Substitutions in a minibinder against a thioesterase domain-containing protein

The target is a thioesterase domain-containing protein from Mycobacteriales, or possibly one domain of it: MTDPIAVTDAERRLFDDGGRRTDSGYVVSVPVRWSDMDVYQHINHARMVTLLEEARIPWLFYDDKPTVLLRKGCLVADLHVKYQGQIRHDESPISVTMHVERLRAVDFTVGYEVRPRGADLDSKPAVVASTQLVSFDIDTQRPRRMTAEEKAYLASFQRS

The starting design, and the first current lead, is a 74-residue minibinder: NEPVNFTKEELEAIFEELAKQPPGEYYEAMYKIFQKDAEFILEEQAKPGGPGFSEDEVKAIFKVAIRYGIMLAQ

The predicted pose of the binder on its target:
Amino acid sequence: MTDPIAVTDAERRLFDDGGRRTDSGYVVSVPVRWSDMDVYQHINHARMVTLLEEARIPWLFYDDKPTVLLRKGCLVADLHVKYQGQIRHDESPISVTMHVERLRAVDFTVGYEVRPRGADLDSKPAVVASTQLVSFDIDTQRPRRMTAEEKAYLASFQRS
Amino acid sequence: NEPVNFTKEELEAIFEELAKQPPGEYYEAMYKIFQKDAEFILEEQAKPGGPGFSEDEVKAIFKVAIRYGIMLAQ
Repeated sequence: MTDPIAVTDAERRLFDDGGRRTDSGYVVSVPVRWSDMDVYQHINHARMVTLLEEARIPWLFYDDKPTVLLRKGCLVADLHVKYQGQIRHDESPISVTMHVERLRAVDFTVGYEVRPRGADLDSKPAVVASTQLVSFDIDTQRPRRMTAEEKAYLASFQRS
Repeated sequence: NEPVNFTKEELEAIFEELAKQPPGEYYEAMYKIFQKDAEFILEEQAKPGGPGFSEDEVKAIFKVAIRYGIMLAQ
């Protein structure tokens, strides 16, 4: 148990928007700002990419996560987004469920399912996406192999 | 799909195929980053007991090199 007077950064985020592990993957709530919407009340494509990046933070990059070093050492190689439905601003915060589609020594691919607030996790996602990420060492500016601890954490989110 | 060892010439061929579409003004920046990435791959392959890389991993590395080279050239 951490010091009861000092709330760790990870504990503080869990109370606010830190997300949680589920059978479907890691689920995070992400607020959508009015400026993220276009005139047709759809989330702008460029803003959707940003929202997906924000969703990864509590899952992978908080100080208590084995993958924290990927926070600044992780670059996007490829991204795919498929829009299957609409999410309106009044359905914020959106629900982003993340899992690992593929995992190798220097790259991994995140799958995303985006749903409006309160949607069942087994309902049809409004947006499906994937991001292929390459691990980097920021000091050498070269790719690096993920550690066994990093790979074990990511592997725990692979679907069977 | 399975990890294999790549020669320097094979790495360059993969990079050159991926680099075809960017304007030529970005090529020098992309190639400089590619050289660092290729050195990493060759060094890791040379380590005792080190596995090789899948072609898809190599492509991911070079896609990042291309994207970052374009960004730095602007």

Every structure and every change in binding described here is computed rather than measured.

In the starting binder, Glu43 on helix 2 forms a salt bridge with target Arg142, and Val64 on helix 3 rests against target Leu75, Ala77 and Val134. If Glu43→Trp + Val64→Glu were made, would predicted binding suffer?

Yes, badly, and the variant has no reliable placement on the target. Pushing a charge into a nonpolar patch is probably costly, as is giving up a salt bridge, but this trial cannot separate the two.

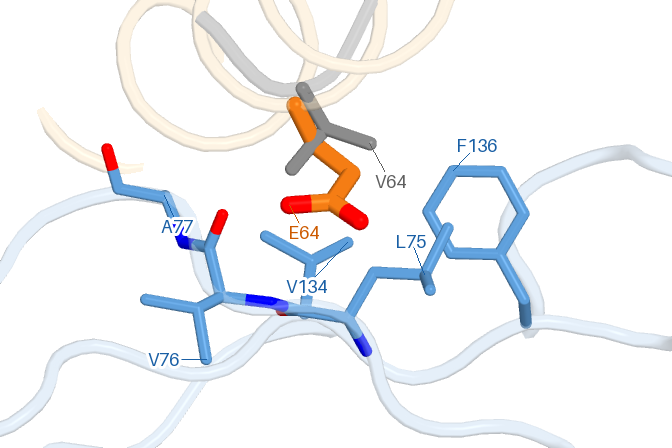
Val64→Glu near target Leu75, Ala77 and Val134, with the old side chain gray, the new one orange and target residues blue. Each close-up shows one of several predicted models, with close polar atoms joined by dashes; the description keeps to bonds found in a majority of the models.

On binder helix 3, Asp56 only grazes target Arg104, Asp107 and Gln132, while Arg67 hydrogen-bonds to the backbone of target Val76. Is Asp56→Met + Arg67→Val bad news for binding?

Yes, predicted binding falls sharply, and no clear bound arrangement emerges. Valine's side chain cannot donate arginine's hydrogen bond, and methionine removes a negative charge near a target arginine. Either could be responsible.

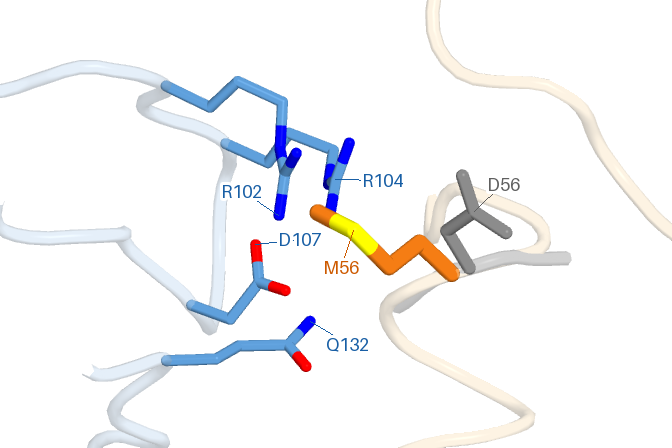
Asp56→Met with target Arg102, Arg104, Asp107 and Gln132.

Binder Ala60, also on helix 3, sits against target Gln132. Should Ala60→Ser be classed as affinity-enhancing, affinity-reducing or neutral?

It is predicted to be affinity-reducing, and the binder's position becomes uncertain. Serine adds only a hydroxyl, but that group may lose water without finding a partner, and serine also favors a helix less than alanine does.

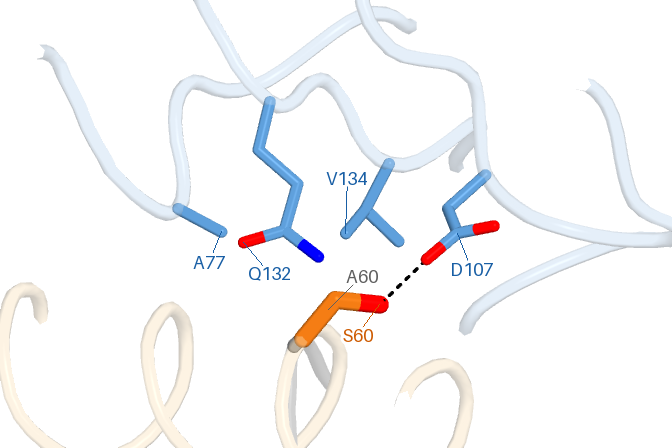
Ala60→Ser with target Ala77, Asp107, Gln132 and Val134.

Ala60→Leu puts a larger, nonpolar side chain at the same contact with target Gln132. Would it make the binder worse or better?

Much worse, by prediction, with no dependable model of the complex. Leucine suits helices, so crowding is the likelier explanation. Together with serine, it suggests a site that needs something both small and nonpolar.

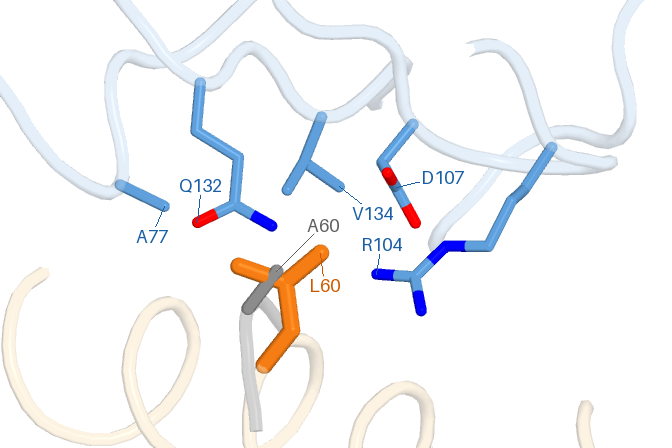
Ala60→Leu with target Ala77, Arg104, Asp107, Gln132 and Val134.

Binder Phe40 on helix 2 lies against target Val106, Pro143 and Arg144, and Tyr68 on helix 3 just brushes target Gln141. How should Phe40→Val + Tyr68→Phe rank against the current lead?

Far below it in predicted binding, and the new contacts cannot be assigned. Valine probably cannot span the surface that the ring covers, although the missing tyrosine hydroxyl may also matter.

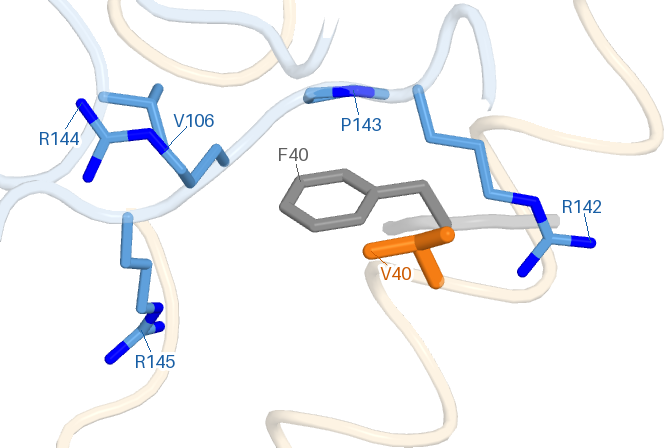
Phe40→Val with target Val106, Pro143 and Arg144.

Ala60→His + Arg67→Phe alters the binder's contact with target Gln132 and its hydrogen-bond donor to target Val76. If both were made, would binding suffer?

Yes, the computed loss is large, and the binder finds no convincing position. Histidine's bulk fits the idea of limited room at position 60, but phenylanine also forfeits the hydrogen bond, so the cause stays open.

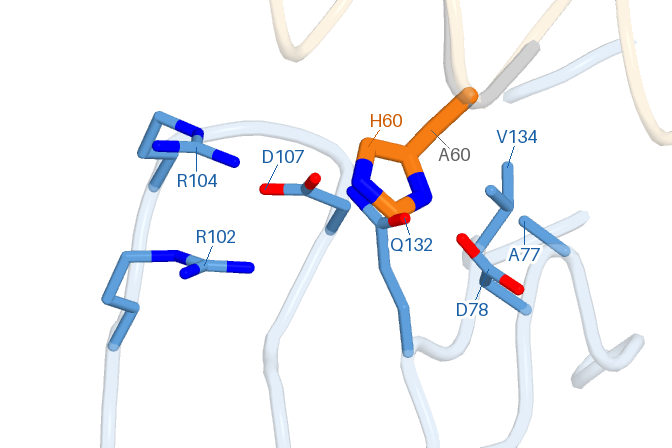
Ala60→His with target Ala77, Asp107, Gln132 and Val134.

Binder Lys8 on helix 1 has no lasting contact with the target, whereas Phe40 touches target Val106, Pro143 and Arg144. Is Lys8→Leu + Phe40→Trp bad news for binding?

No, it is good news: predicted binding rises, and both substitutions enter the current lead. Trp40 lies along target Arg142, Pro143 and Arg144 and hydrogen-bonds to the Pro143 backbone, while binder Phe53 gains contact with target Arg145. Leu8 still makes no regular contact. Tryptophan's broader ring and its NH donor, which phenylalanine lacks, offer a plausible explanation, though neither substitution is tested alone.

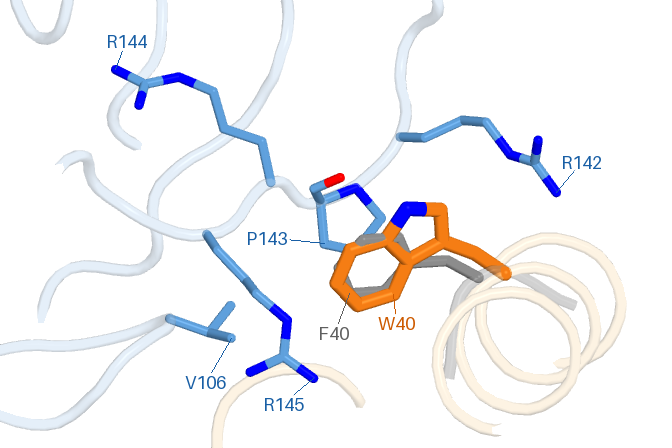
Phe40→Trp with target Val106, Arg142, Pro143 and Arg144.

Glu44 on binder helix 2 forms a salt bridge with target Arg145. Is Glu44→Leu affinity-enhancing, affinity-reducing or neutral?

The prediction is strongly affinity-reducing, with no settled binding geometry. Leucine is roughly similar in size and comfortable in a helix, so the missing charge pair is the likely cause.

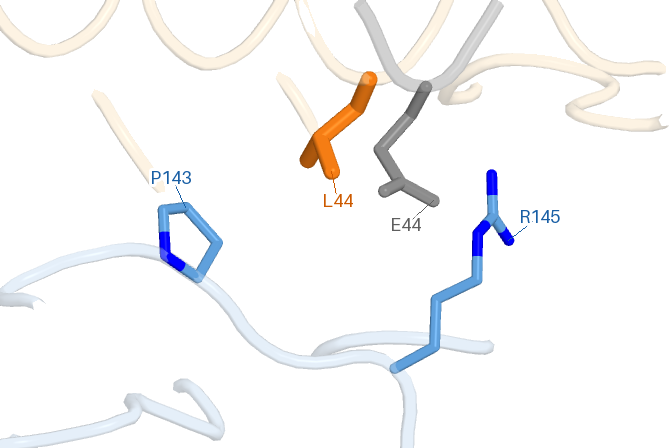
Glu44→Leu with target Pro143 and Arg145.

Binder Gly24 lies in a loop with no persistent target contact, and Trp40 covers target Arg142 through Arg144, bonding to the Pro143 backbone. Would Gly24→Glu + Trp40→Phe make binding worse or better?

Far worse in the prediction, leaving the complex poorly defined. Phenylanine cannot keep the hydrogen bond, yet the starting design adopts a defined position with Phe40. Replacing the flexible loop glycine may therefore contribute too.

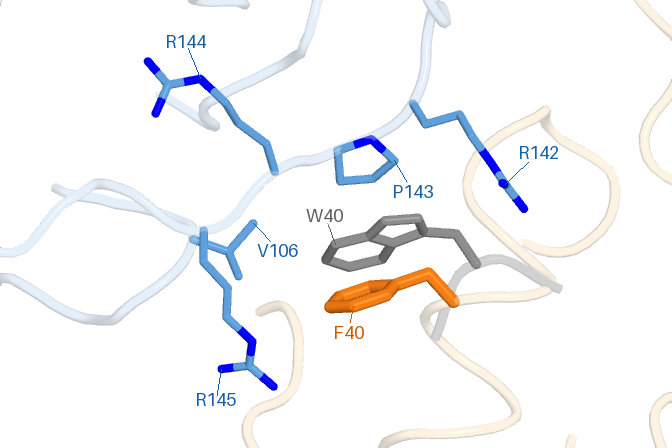
Trp40→Phe with target Val106, Arg142, Pro143 and Arg144.

Ile33 on binder helix 2 does not consistently touch the target. Where should Ile33→Val rank against the current lead?

Above it in predicted binding, so Val33 is carried forward. Valine makes no consistent contact either, and the interface does not explain the gain. A subtle change in the binder's own packing is one possibility.

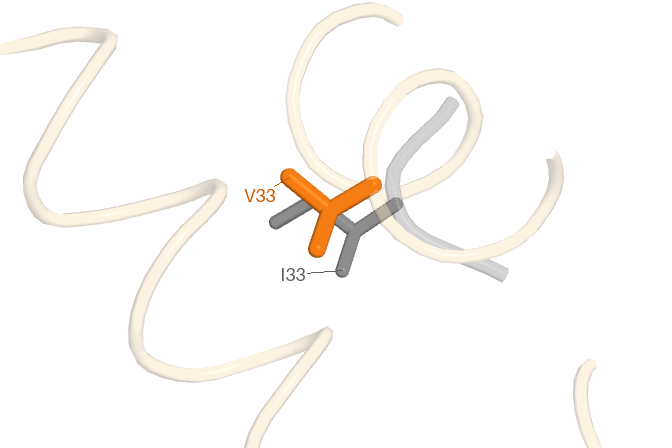
Ile33→Val, with no target residue near enough to draw.

In the current lead, Trp40 touches target Val106, Arg142, Pro143 and Arg144 and keeps its backbone hydrogen bond. If Trp40→Val were made, would binding suffer?

Yes, predicted binding drops steeply, and the variant cannot be placed with confidence. This substitution isolates position 40. A short, branched side chain offers neither a broad face nor a donor, which probably accounts for the loss.

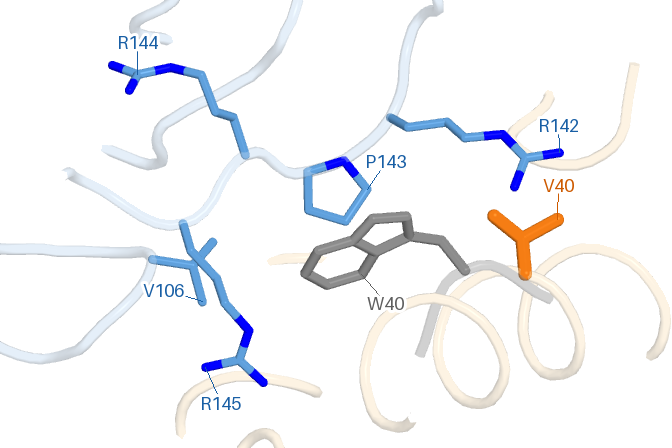
Trp40→Val with target Val106, Arg142, Pro143 and Arg144.

Asp37 on binder helix 2 leans on target Pro143. Does Asp37→Ser spell bad news for binding?

No, predicted binding improves, and Ser37 joins the current lead. Serine still touches Pro143. Binder Lys36 now hydrogen-bonds to target Gln141, and binder Tyr68 settles against target Ile138 and Gln141. In exchange, binder Trp40 loses its packing with target Arg144, and binder Pro51 and Phe53 lose theirs with target Arg145. A small, uncharged residue may suit the nonpolar proline ring better and let the interface shift.

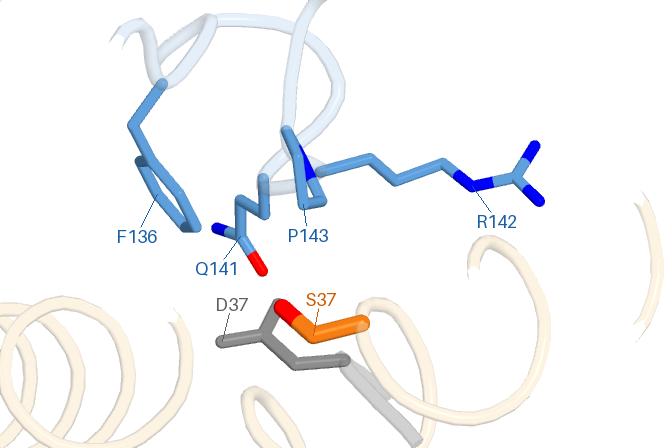
Asp37→Ser with target Phe136, Gln141, Arg142 and Pro143.

In the loop between binder helices 2 and 3, Gly50 has no stable target contact and Ser54 only skims target Arg104. How should Gly50→Glu + Ser54→Ala be classed: affinity-enhancing, affinity-reducing or neutral?

Affinity-enhancing, as computed, and both are kept. Glu50 forms a salt bridge with target Arg145, and Ala54 rests on target Arg104. Binder Trp40 also reaches Arg145, while binder Glu57 trades packing against target Val106 for target Asp107. An added acid suits this arginine-rich edge, and a methyl can lie along an arginine's hydrocarbon stem, so either substitution may help.

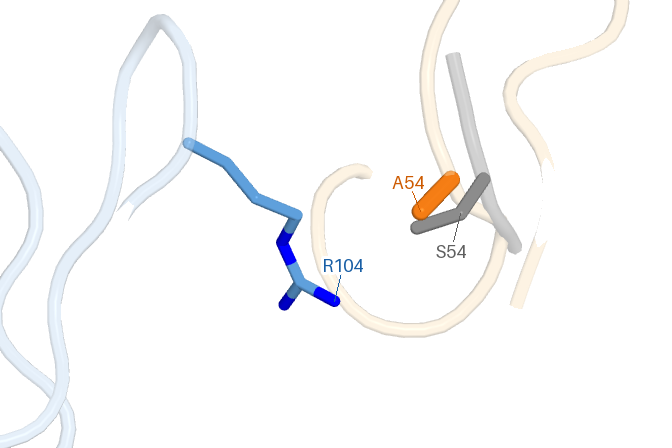
Ser54→Ala with target Arg104.

Glu57 on binder helix 3 touches target Arg104 and hydrogen-bonds to the backbone of target Ala105 and Val106, while lying against the similarly charged target Asp107. Would Glu57→His make the binder worse or better?

Much worse in modelled binding, with no trustworthy bound structure. A carboxylate is well suited to accepting hydrogen bonds from neighboring backbone NH groups, and that role apparently outweighs any repulsion from Asp107.

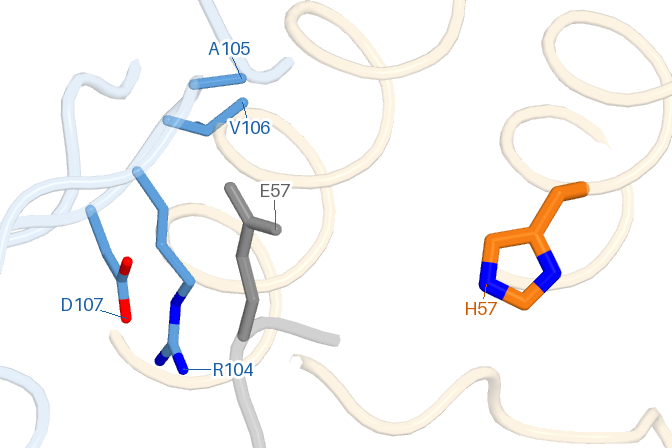
Glu57→His with target Arg104, Ala105, Val106 and Asp107.

Binder Glu25 sits in a loop without sustained target contact. How should the charge reversal Glu25→Lys rank against the current lead?

About level in predicted binding, and the current lead keeps Glu25. Lysine finds no regular partner on the target either, which probably explains why the sign of the charge matters little here.

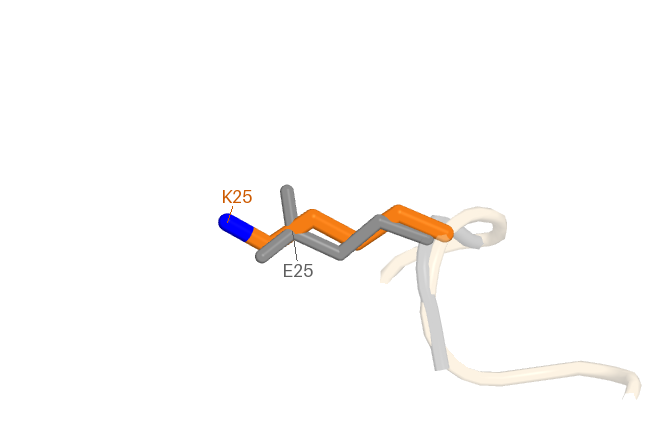
Glu25→Lys, with no target residue near enough to draw.

Binder Ser37 touches target Pro143, and binder Asp56 by now forms salt bridges with target Arg102 and Arg104. If Ser37→Tyr + Asp56→Trp were made, would binding suffer?

Yes, predicted binding suffers greatly. Tyr37 contacts target Phe136 and Pro143, and Trp56 lies against both arginines without the salt bridges. Binder Pro51 and Phe53 regain contact with target Arg145, and binder Ala60 meets target Asp107. Meanwhile binder Trp40, Glu57 and Tyr68 lose their packing with target Arg145, Asp107 and Phe136, respectively. The new ring contacts seem a poor trade for the charge pairs and the earlier fit, though neither substitution can be blamed alone.

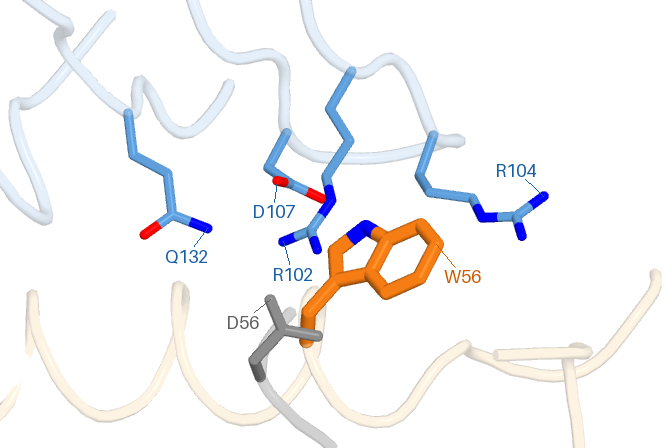
Asp56→Trp with target Arg102, Arg104, Asp107 and Gln132.

Binder Trp40 covers target Val106, Arg142, Pro143 and Arg145, and binder Glu57 touches target Arg104 and Asp107. Both hydrogen-bond to the target backbone. Is Trp40→Met + Glu57→Tyr bad news for binding?

Yes, binding is predicted to be far weaker, and the binder's placement is unresolved. Methionine lacks the ring and its donor, and tyrosine lacks the carboxylate. The earlier single substitutions at these positions suggest that both losses could matter.

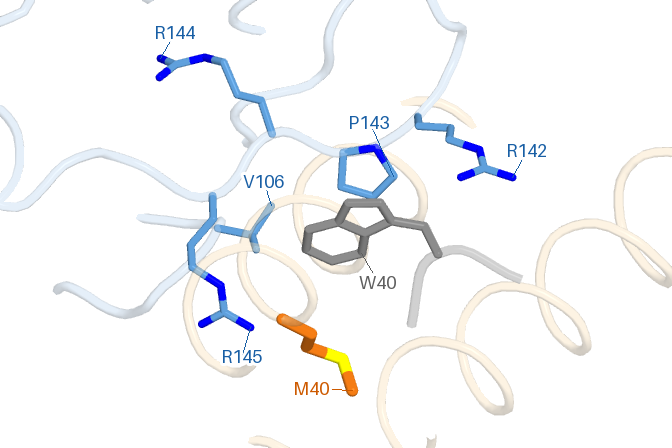
Trp40→Met with target Val106, Arg142, Pro143 and Arg145.

The best design overall carries Lys8→Leu + Ile33→Val + Asp37→Ser + Phe40→Trp + Gly50→Glu + Ser54→Ala. Its interface is modelled with confidence, and it is predicted to bind far better than the starting design.

Its sequence is: NEPVNFTLEELEAIFEELAKQPPGEYYEAMYKVFQKSAEWILEEQAKPGEPGFAEDEVKAIFKVAIRYGIMLAQ

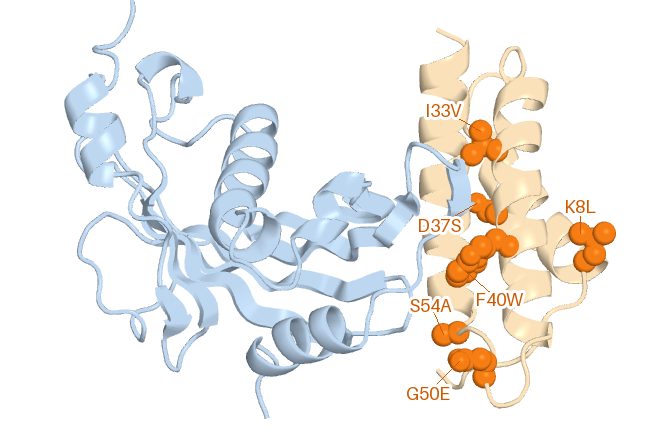
The whole final complex, with the target pale blue, the binder pale orange and side chains that differ from the start as orange spheres.

On binder helix 2, the predictions favor tryptophan at position 40, covering the target surface around Pro143 and donating a hydrogen bond to its backbone, with serine preferred to aspartate at 37. On helix 3 they favor glutamate at 57 for the backbone of target Ala105 and Val106, and alanine at 60 against target Gln132. Binder Val64 on the nonpolar strand patch and Arg67 at the target backbone also look worth keeping, although they are changed only in pairs.

The predictions also favor acids facing the target's arginines. The clearest case is binder Glu44 with target Arg145, while paired substitutions lend support to binder Glu43, Glu50 and Asp56, and to a small Ala54 beside target Arg104. Binder Val33 is favored for no evident interface reason. The changes to avoid, on this computed evidence, are shrinking position 40, adding bulk or polarity at 60, removing the carboxylate at 44 or 57, and probably burying a charge at 64 or exchanging other salt bridges for large nonpolar side chains.